Our target is a WYL domain-containing protein from Gammaproteobacteria, with this sequence: MKDINEVPKNVHDRLEYIEFMLRFRGWVSRSDLTERFELGEAAATRDIRLYREHAEQNLALNQKTKKYEICENKFKPLFAFSIQRALSKLRTSKVAESLGLSEFNGVLNPPRLAYPDVDVLSSVTRAISSSRALKVTYKALVSGKSNKLLYPLAIFDNGIHWYLRAFDPSKKEYRSYVLTRFVSVEIDHDNPVKGEMKLSDHQWNRMVELELVPHPNKRNVRQPDTIAHDFNMEGGKLKLTVRAAVAGYWLRHWNVDCTEDHSLKGFHYQLWLCNHQTLYNVESRSLAPGLSEYQ

We start from this 80-residue minibinder: NRVDRQIRMELRIIIILRKLLQAADKKLRKLMKEGGPDSKRKARIVAAIIAKLEKKLGRAFARLFELRQQRREQRRKARQ

The two are predicted to dock like this:
């Protein structure tokens, strides 16, 4: 019997789909394969036979319906599906429709409200990959449109916007720029980004430890054990190591109360940052809940 | 030449500033782990020093960029 990991890529993909349909719908049929992959009936039969050869305990044919039904009590997956991969597949309307989850009983997720231009994003990623500067027309929130020479380092996300971390020589500092505000981008092929520049962004290179606990105020959290369960806390605490440059953005995204006295109110503040001094000299700290001057 | 010497000097300054930042950051982390009122006060002082070092580093990079632009222009004209 051939090792499942040694089959051709296209066969491997079809076997993964068989298992996905078993796990997430509870059954699979030959028509699922013929329709999805434009296969003949004979090819679909061979694929199902091959899956059964590796995992006969996972499914049984229902002779009346001609569906291969999951054997829940004996099921052992052949393929590793992380929760992130599974959720990604379920969020895709094409896959959700295959499971019969479209329209009224499907998987709903919020769309992002802001997307960078693909030509802007691709130019930025090529500049980072080739270590080159960017000439940018930037539409700033306060000062409006301006031209900038930027030395790009990295991209990060805060759940709403995508950002470029870059050195701005005119400001003499590293800054985080919102990618949707790049009106135009041109790679400056004659202008390299040198390694010492990447090594010298202290806020990007500095790692800070965040210690998150269930919010101590009973008005926010009545059952701290439930919050500890939700976030898989060890000893009642979730520990994260993040870059200083992004810490405030992510603490805001996670609705973490960062006040020293745990004073933010609301059921949406389920978490409290108990090691507040970790944010000393963190550039982004003013974005964190409870630390902004203009909350 | 003179521009090349200036570039090497700025790179040495940048290296020194990075090493000072690394040392100050290590001290800040130690003070944060100790966690008493004395350690919090000292941590604020070290954080202020880090902020000053970061500003010096940004200025050094701005000077380095100007020098590298000058060198590129000199080399372009020399090839004409």
């Amino acid at each position: 019997m051939k090792d499942i990991n040694e089959v051709p890529k296209n066969v491997h993909d079809r076997l993964e789909y068989i298992e996905f349909m078993l796990r997430f719908r509870g059954w699979v049929s030959r028509s699922d394969l013929t329709e999805r992959f434009e296969l003949g009936e004979a090819a679909a039969t061979r694929d199902i036979r091959l899956y059964r050869e590796h995992a006969e305990q996972n499914l049984a044919l229902n002779q009346k319906t001609k569906k291969y039904e999951i054997c829940e009590n004996k099921f052992k997956p052949l393929f590793a599906f992380s929760i992130q991969r599974a959720l990604s597949k379920l969020r895709t309307s094409k896959v959700a429709e295959s499971l019969g989850l479209s329209e009224f009983n499907g998987v709903l997720n919020p769309p992002r409200l802001a997307y960078p231009d693909v030509d802007v994003l691709s130019s930025v990623t090529r500049a980072i990959s080739s270590s080159r500067a960017l000439k940018v027309t930037y539409k700033a929130l306060v000062s409006g449109k301006s031209n900038k020479l930027l030395y790009p380092l990295a991209i990060f996300d805060n759940g709403i916007h995508w950002y470029l971390r870059a050195f701005d020589p005119s400001k003499k500092e590293y800054r985080s720029y919102v990618l949707t505000r790049f009106v135009s981008v041109e790679i400056d092929h004659d202008n390299p980004v040198k390694g010492e520049m990447k090594l010298s962004d202290h806020q990007w290179n500095r790692m800070v430890e965040l210690e998150l606990v269930p919010h101590p105020n009973k008005r926010n959290v009545r059952q701290p054990d439930t919050i500890a369960h939700d976030f898989n806390m060890e000893g009642g605490k979730l520990k994260l190591t993040v870059r200083a440059a992004v810490a405030g953005y992510w603490l805001r995204h996670w609705n973490v109360d960062c006040t020293e006295d745990h004073s933010l109110k609301g059921f949406h503040y389920q978490l409290w940052l108990c090691n507040h001094q970790t944010l000393y000299n963190v550039e982004s700290r003013s974005l964190a809940p409870g630390l902004s001057e203009y909350q | 030449n003179r521009v090349d010497r200036q570039i090497r000097m700025e790179l040495r300054i940048i290296i020194i500033l990075r090493k000072l930042l690394q040392a100050a950051d290590k001290k800040l982390r130690k003070l944060m782990k100790e966690g008493g009122p004395d350690s919090k006060r000292k941590a604020r002082i070290v954080a202020a020093i880090i902020a000053k070092l970061e500003k010096k580093l940004g200025r050094a990079f701005a000077r380095l960029f100007e020098l590298r632009q000058q060198r590129r222009e000199q080399r372009r004209k020399a090839r004409q």

Every structure and binding outcome here is computed rather than measured.

The first mutant makes two swaps in the binder's second helix, p.Glu54Arg and p.Phe61Gln. Glu54 lies against the target's His202 and hydrogen-bonds to its Gln203 and Asn281, while Phe61 nestles among target Phe167, Glu196, Met197 and Ser200. The pair seems to hurt predicted binding badly, so the starting sequence remains our working design. The mutant cannot be placed reliably on the target. We have reversed a charge and made a hydrophobic contact polar, and either could be responsible.

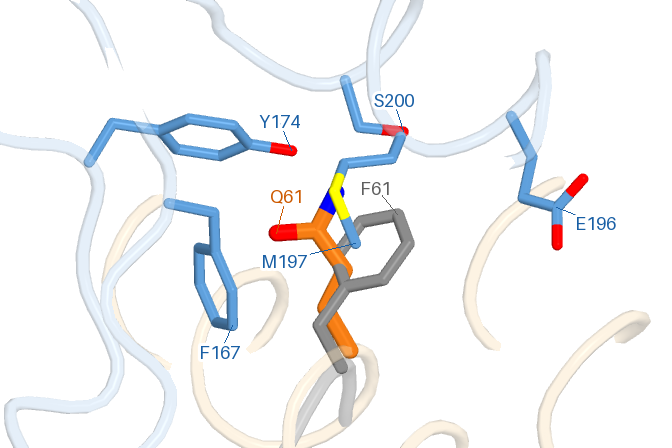
Here is p.Phe61Gln laid onto the earlier design's pose, with the old side chain gray, the new one orange, and target Phe167, Tyr174, Glu196, Met197 and Ser200 blue. Each close-up shows one of several predicted models, with close polar atoms joined by dashes; the discussion ignores those that don't recur across predictions.

Next come p.Lys40Thr and p.Ala47Asp, on the same helix. Lys40 forms a salt bridge with target Glu260, and Ala47 just grazes target Tyr280 and Asn281. Our model estimates that these swaps sharply diminish binding, and we drop them. Again, no trustworthy arrangement emerges. Losing the bridge may matter, as may pushing a carboxylate into a spot with little water, but this mutant cannot separate the two.

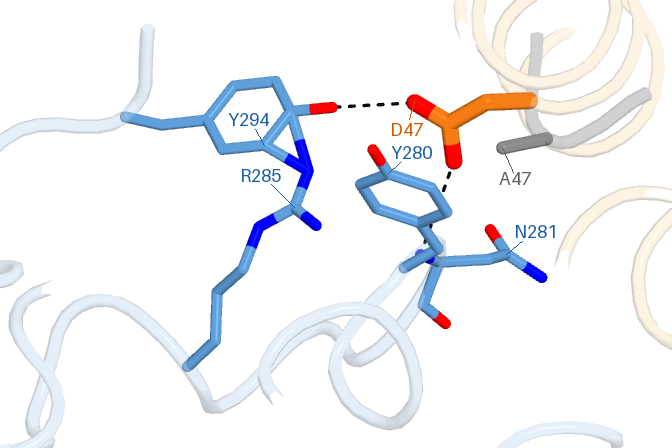
The p.Ala47Asp swap appears with target Tyr280, Asn281, Arg285 and Tyr294.

Now take p.Lys26Ala, in the binder's first helix, where the lysine has no lasting contact with the target. According to the prediction, this mutant binds much like the working design, which stays as it is. Alanine finds no partner either, so the position probably contributes little to the interface.

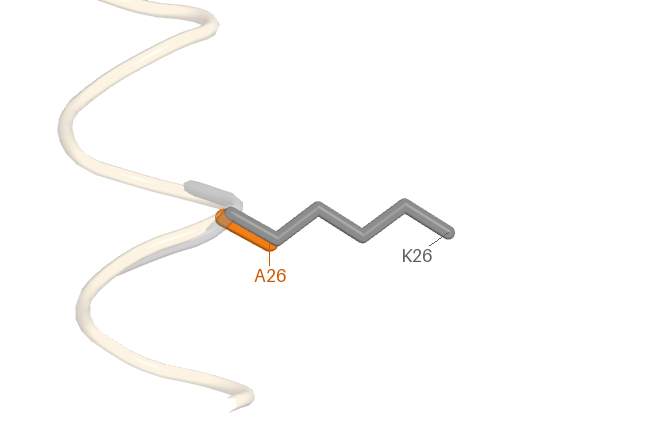
This is p.Lys26Ala, with no target residue near enough to draw.

With p.Phe61Arg, we change only the ring that sits among target Phe167, Glu196, Met197 and Ser200. Swapping in arginine is expected to leave a far weaker binder, so we keep phenylalanine. The mutant has no dependable placement. You might expect the target's Glu196 to welcome a positive charge, but the pocket appears to need a hydrophobic occupant, which would also fit the glutamine mutant.

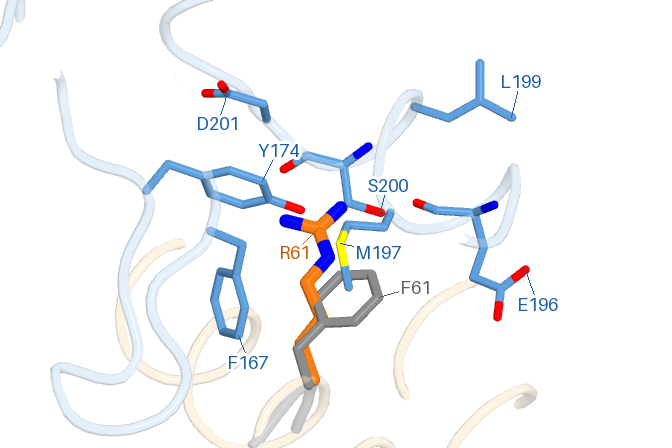
Laid onto the earlier design's pose, p.Phe61Arg is shown among target residues including Phe167, Tyr174, Glu196, Met197 and Ser200.

One helical turn away is p.Gly58Arg. The glycine only brushes target Phe167 and Lys172. If arginine is introduced here, the computed verdict is a large improvement, and this becomes the working design. Arg58 makes a salt bridge with Glu173 on a target strand, and the likely benefit is that a long, positive side chain reaches a charge that glycine cannot.

Contacts shift elsewhere, too. Binder Lys33 gains a bridge to target Glu209, binder Asp25 trades packing for a hydrogen bond with target His202, and binder Ala47 gains a backbone hydrogen bond to target Asn281. The binder's Arg18 and Ala43 lose touch with target Ser200 and Tyr280, respectively.

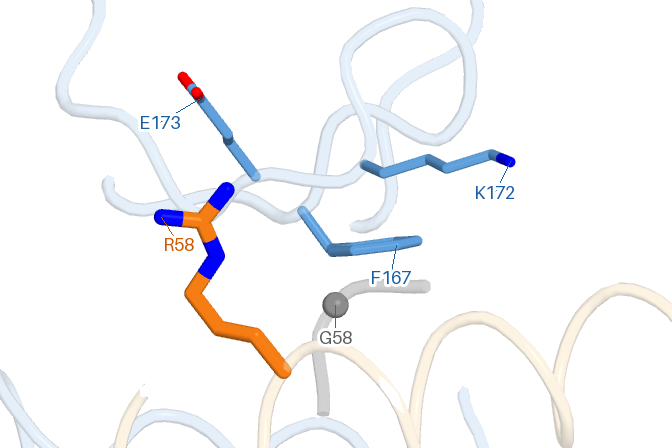
We see p.Gly58Arg beside target Phe167, Lys172 and Glu173.

What about p.Ala47Tyr? The alanine now rests on target Tyr280, alongside that backbone bond to Asn281. This mutant gives a predicted loss of affinity and is set aside. Tyrosine keeps those contacts, presses against target Gln277 and Asn281, and hydrogen-bonds to the Gln277 backbone. But binder Asp25 loses its packing and salt bridge with target Arg206, and binder Met32 leaves target Thr278. Making room for the ring may pry the first helix away.

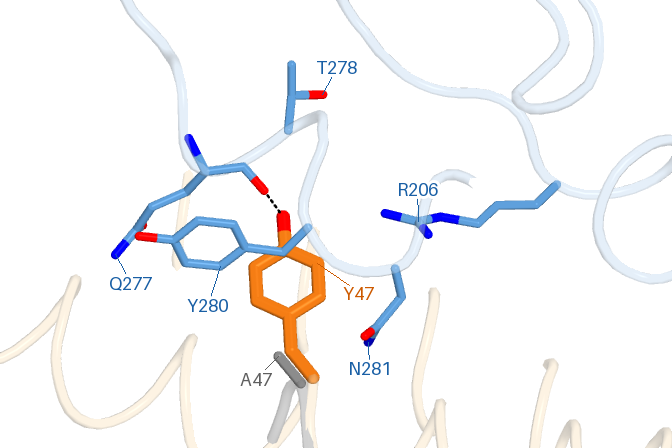
Around p.Ala47Tyr are target Arg206, Gln277, Thr278, Tyr280 and Asn281.

Toward the end of the second helix, p.Arg72Tyr replaces an arginine that hydrogen-bonds to Asn191 in a target loop. The swap seems to hurt modelled binding, so arginine stays. Tyrosine makes no persistent contact, perhaps because its rigid ring cannot reach the loop as the flexible arginine does.

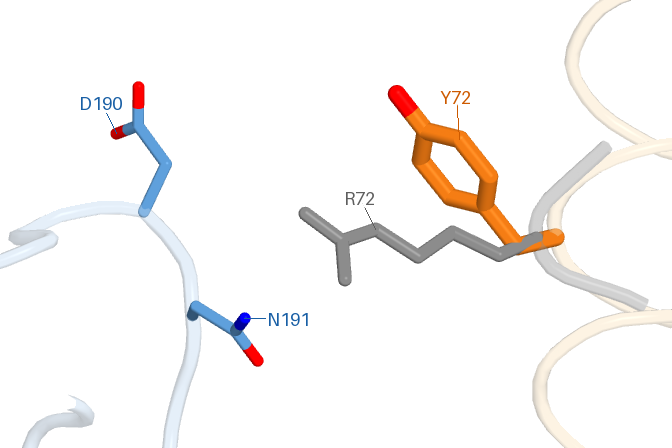
The view of p.Arg72Tyr includes target Asp190 and Asn191.

Back in the first helix, p.Leu28Val shortens a side chain that, in the working design, only skims target Arg206. Our model estimates that this diminishes binding, and we keep leucine. Valine has no stable hold on the target, and the bridge from binder Lys33 to target Glu209 disappears. Valine may be too short here, and its branching close to the backbone also suits helices less well.

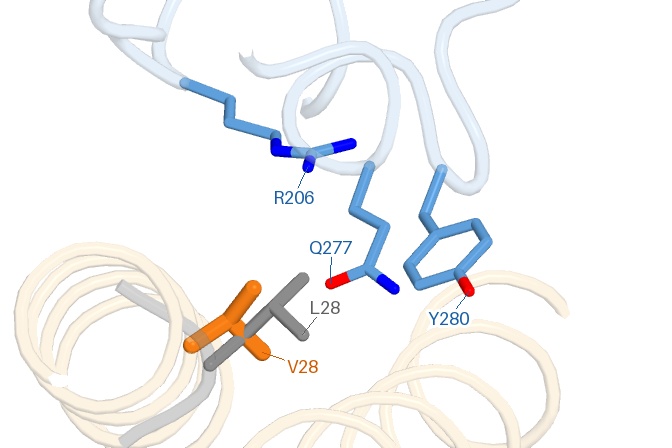
Here p.Leu28Val is drawn with target Arg206, Gln277 and Tyr280.

The next mutant combines p.Ala51Met and p.Glu54Asp in the second helix. Ala51 lightly contacts target Asn281. Glu54 leans on target His202 and hydrogen-bonds to Gln203, close to the target's likewise negative Glu283. According to the prediction, this mutant binds worse than the working design, so neither swap is kept. Met51 settles against target Asn281, but Asp54 loses the Gln203 bond while remaining near Glu283, and binder Asp25 loses its hydrogen bond to target His202. Aspartate's shorter reach is a plausible cause, though methionine may share the blame.

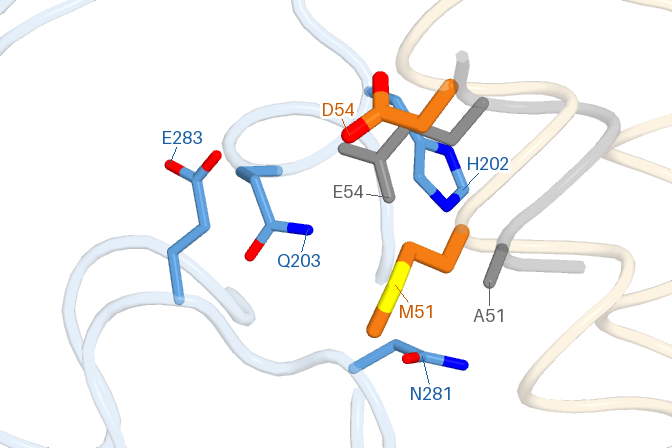
Both p.Glu54Asp and p.Ala51Met appear with target His202, Gln203, Asn281 and Glu283.

Now we change both helices, with p.Lys33Arg and p.Phe61Met. Lys33 bridges to target Glu209, and Phe61 currently touches target Phe167, Tyr174, Glu196, Met197 and Ser200. Swapping in this pair is predicted to leave a stronger binder, and both enter the working design. Arg33 preserves the bridge. Met61 gives up the two aromatic partners but keeps the others, and unlike glutamine or arginine it remains hydrophobic. Meanwhile, binder Arg18, Asp25 and Arg29 gain packing against target Ser200, His202 and Glu209, respectively. The first helix may be seated better, but we cannot credit either swap alone.

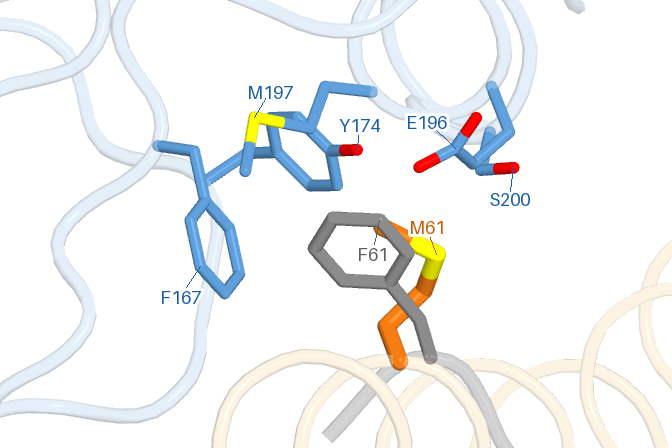
This shows p.Phe61Met among target Phe167, Tyr174, Glu196, Met197 and Ser200.

Here is p.Lys40Thr on its own, at a lysine that now lies against Gln277 in a target helix. If threonine is introduced, the computed verdict is impairment, and lysine stays. Threonine hardly reaches Gln277, and a new bridge from binder Arg58 to target Glu283 does not compensate. Lysine's length probably matters, so this swap may also have contributed to the earlier result with p.Ala47Asp.

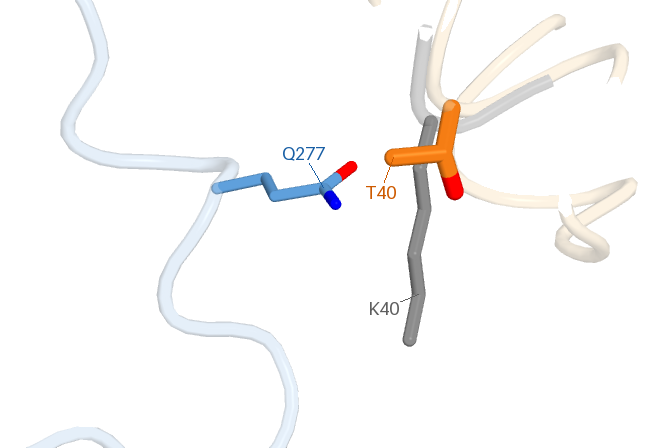
The p.Lys40Thr swap is shown next to target Gln277.

In p.Leu64Phe, we replace a second-helix leucine that rests against target Glu196. This mutant gives a large predicted loss of affinity and is discarded. The ring contacts target Met197 instead, while binder Met61, Arg18 and Arg29 lose their packing against target Glu196, Ser200 and Glu209, respectively. New polar contacts to target Glu283, Pro192 and Asp188 do not rescue it. The extra bulk likely disturbs the fit of both helices.

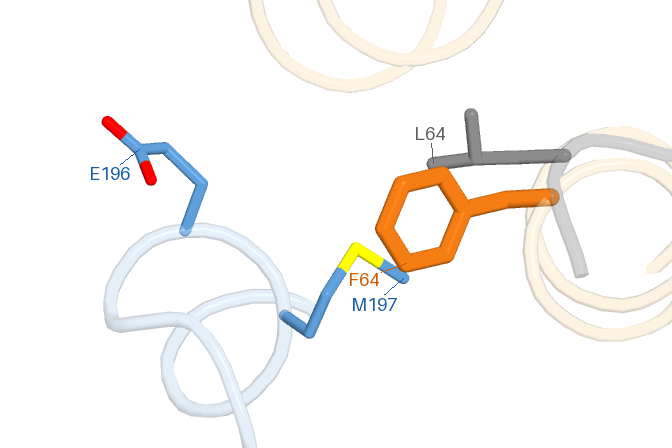
We see p.Leu64Phe with target Glu196 and Met197.

With p.Leu28Phe, we return to the leucine that only skims target Arg206. The swap seems to help predicted binding, and it joins the working design. Phe28 lies against target Thr278 and Tyr280. Taken together with valine, this suggests a gap that a larger hydrophobic side chain can fill, with the target's tyrosine offering an aromatic partner.

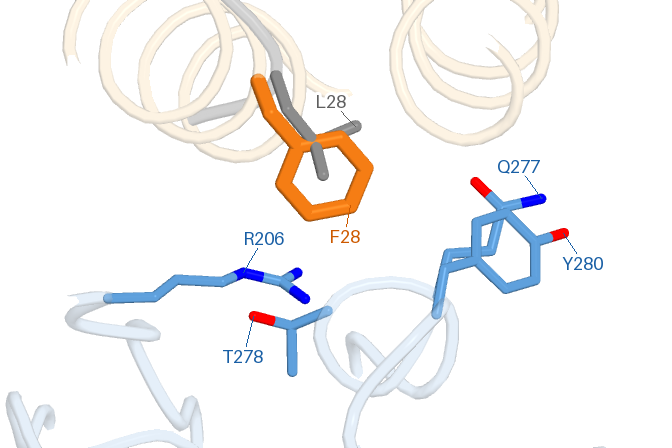
Around p.Leu28Phe are target Arg206, Gln277, Thr278 and Tyr280.

Earlier in that helix, p.Leu11Arg replaces a leucine touching target Glu196. Our model estimates that binding is essentially unchanged, so leucine stays. Arginine keeps the contact and adds a salt bridge to Glu196, and binder Arg18 gains a hydrogen bond to the backbone of target Leu199. Those additions bring no clear benefit, possibly because pairing the charges only repays the cost of taking water away from them.

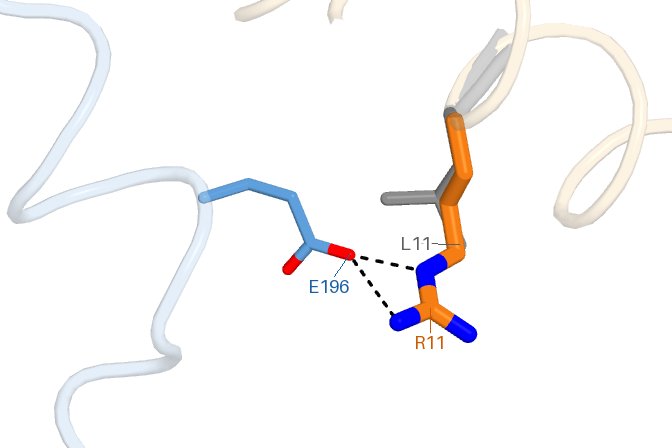
Here p.Leu11Arg appears beside target Glu196.

On the second helix, p.Arg68Ser removes an arginine that lies along target Lys194 and bridges to Glu196. According to the prediction, this mutant binds about as well as the working design, and it is not carried forward. Serine loses both contacts. Binder Arg72 picks up target Asn191, while binder Arg71 approaches the similarly charged target Lys194. Either these changes balance out or, as the previous mutant suggests, a bridge to Glu196 is worth little.

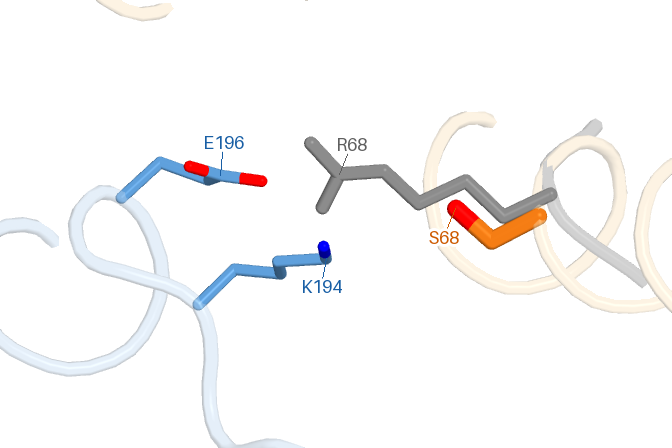
The view of p.Arg68Ser includes target Lys194 and Glu196.

Now consider p.Ala51Gly with p.Ala62Tyr, both in the second helix. Ala51 grazes target Asn281, and Ala62 sits against target Lys172. Swapping in the pair is expected to leave a roughly equal binder, so the working design stands. Gly51 still brushes Asn281, and Tyr62 adds target Pro169. Binder Glu54 gains packing against target Gln203, but binder Glu66 loses its bridge to target Lys172. The gains and losses may simply cancel.

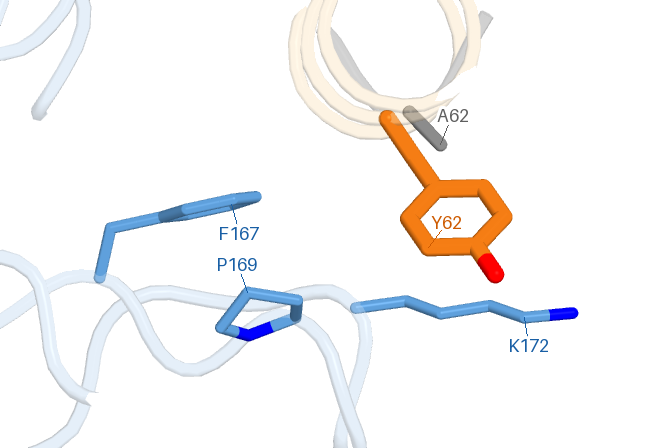
This is p.Ala62Tyr with target Phe167, Pro169 and Lys172.

The best design overall therefore carries p.Leu28Phe, p.Lys33Arg, p.Gly58Arg and p.Phe61Met. Its interface is modelled with confidence, and it is predicted to bind far better than the starting design.

Here is its sequence: NRVDRQIRMELRIIIILRKLLQAADKKFRKLMREGGPDSKRKARIVAAIIAKLEKKLRRAMARLFELRQQRREQRRKARQ

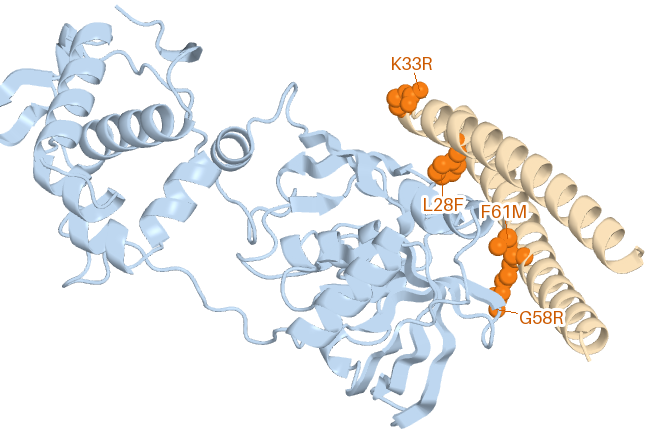
The whole final complex shows the target in pale blue and the binder in pale orange, with side chains that differ from the start as orange spheres.

So what does this target want? On the binder's second helix, the predictions favor arginine at 58, reaching target Glu173, and a hydrophobic side chain at 61 against target Glu196, Met197 and Ser200. They also favor keeping Lys40, Leu64, Arg72 and a small residue at 47. Glu54, beside target His202 and Gln203, looks worth keeping too, although it changes only in double mutants.

On the first helix, they favor a large hydrophobic residue at 28, facing target Thr278 and Tyr280. The best design also pairs binder Asp25 with target Arg206, and a positive charge at binder position 33 with target Glu209.

They argue against a charge at binder position 61, and less directly against a polar residue there or an acid at 47. They also disfavor aromatic bulk at 47 or 64 and shorter side chains at 28 or 40. An extra salt bridge to target Glu196 brings no predicted gain, and a new contact is unlikely to pay if making it unseats those already in place.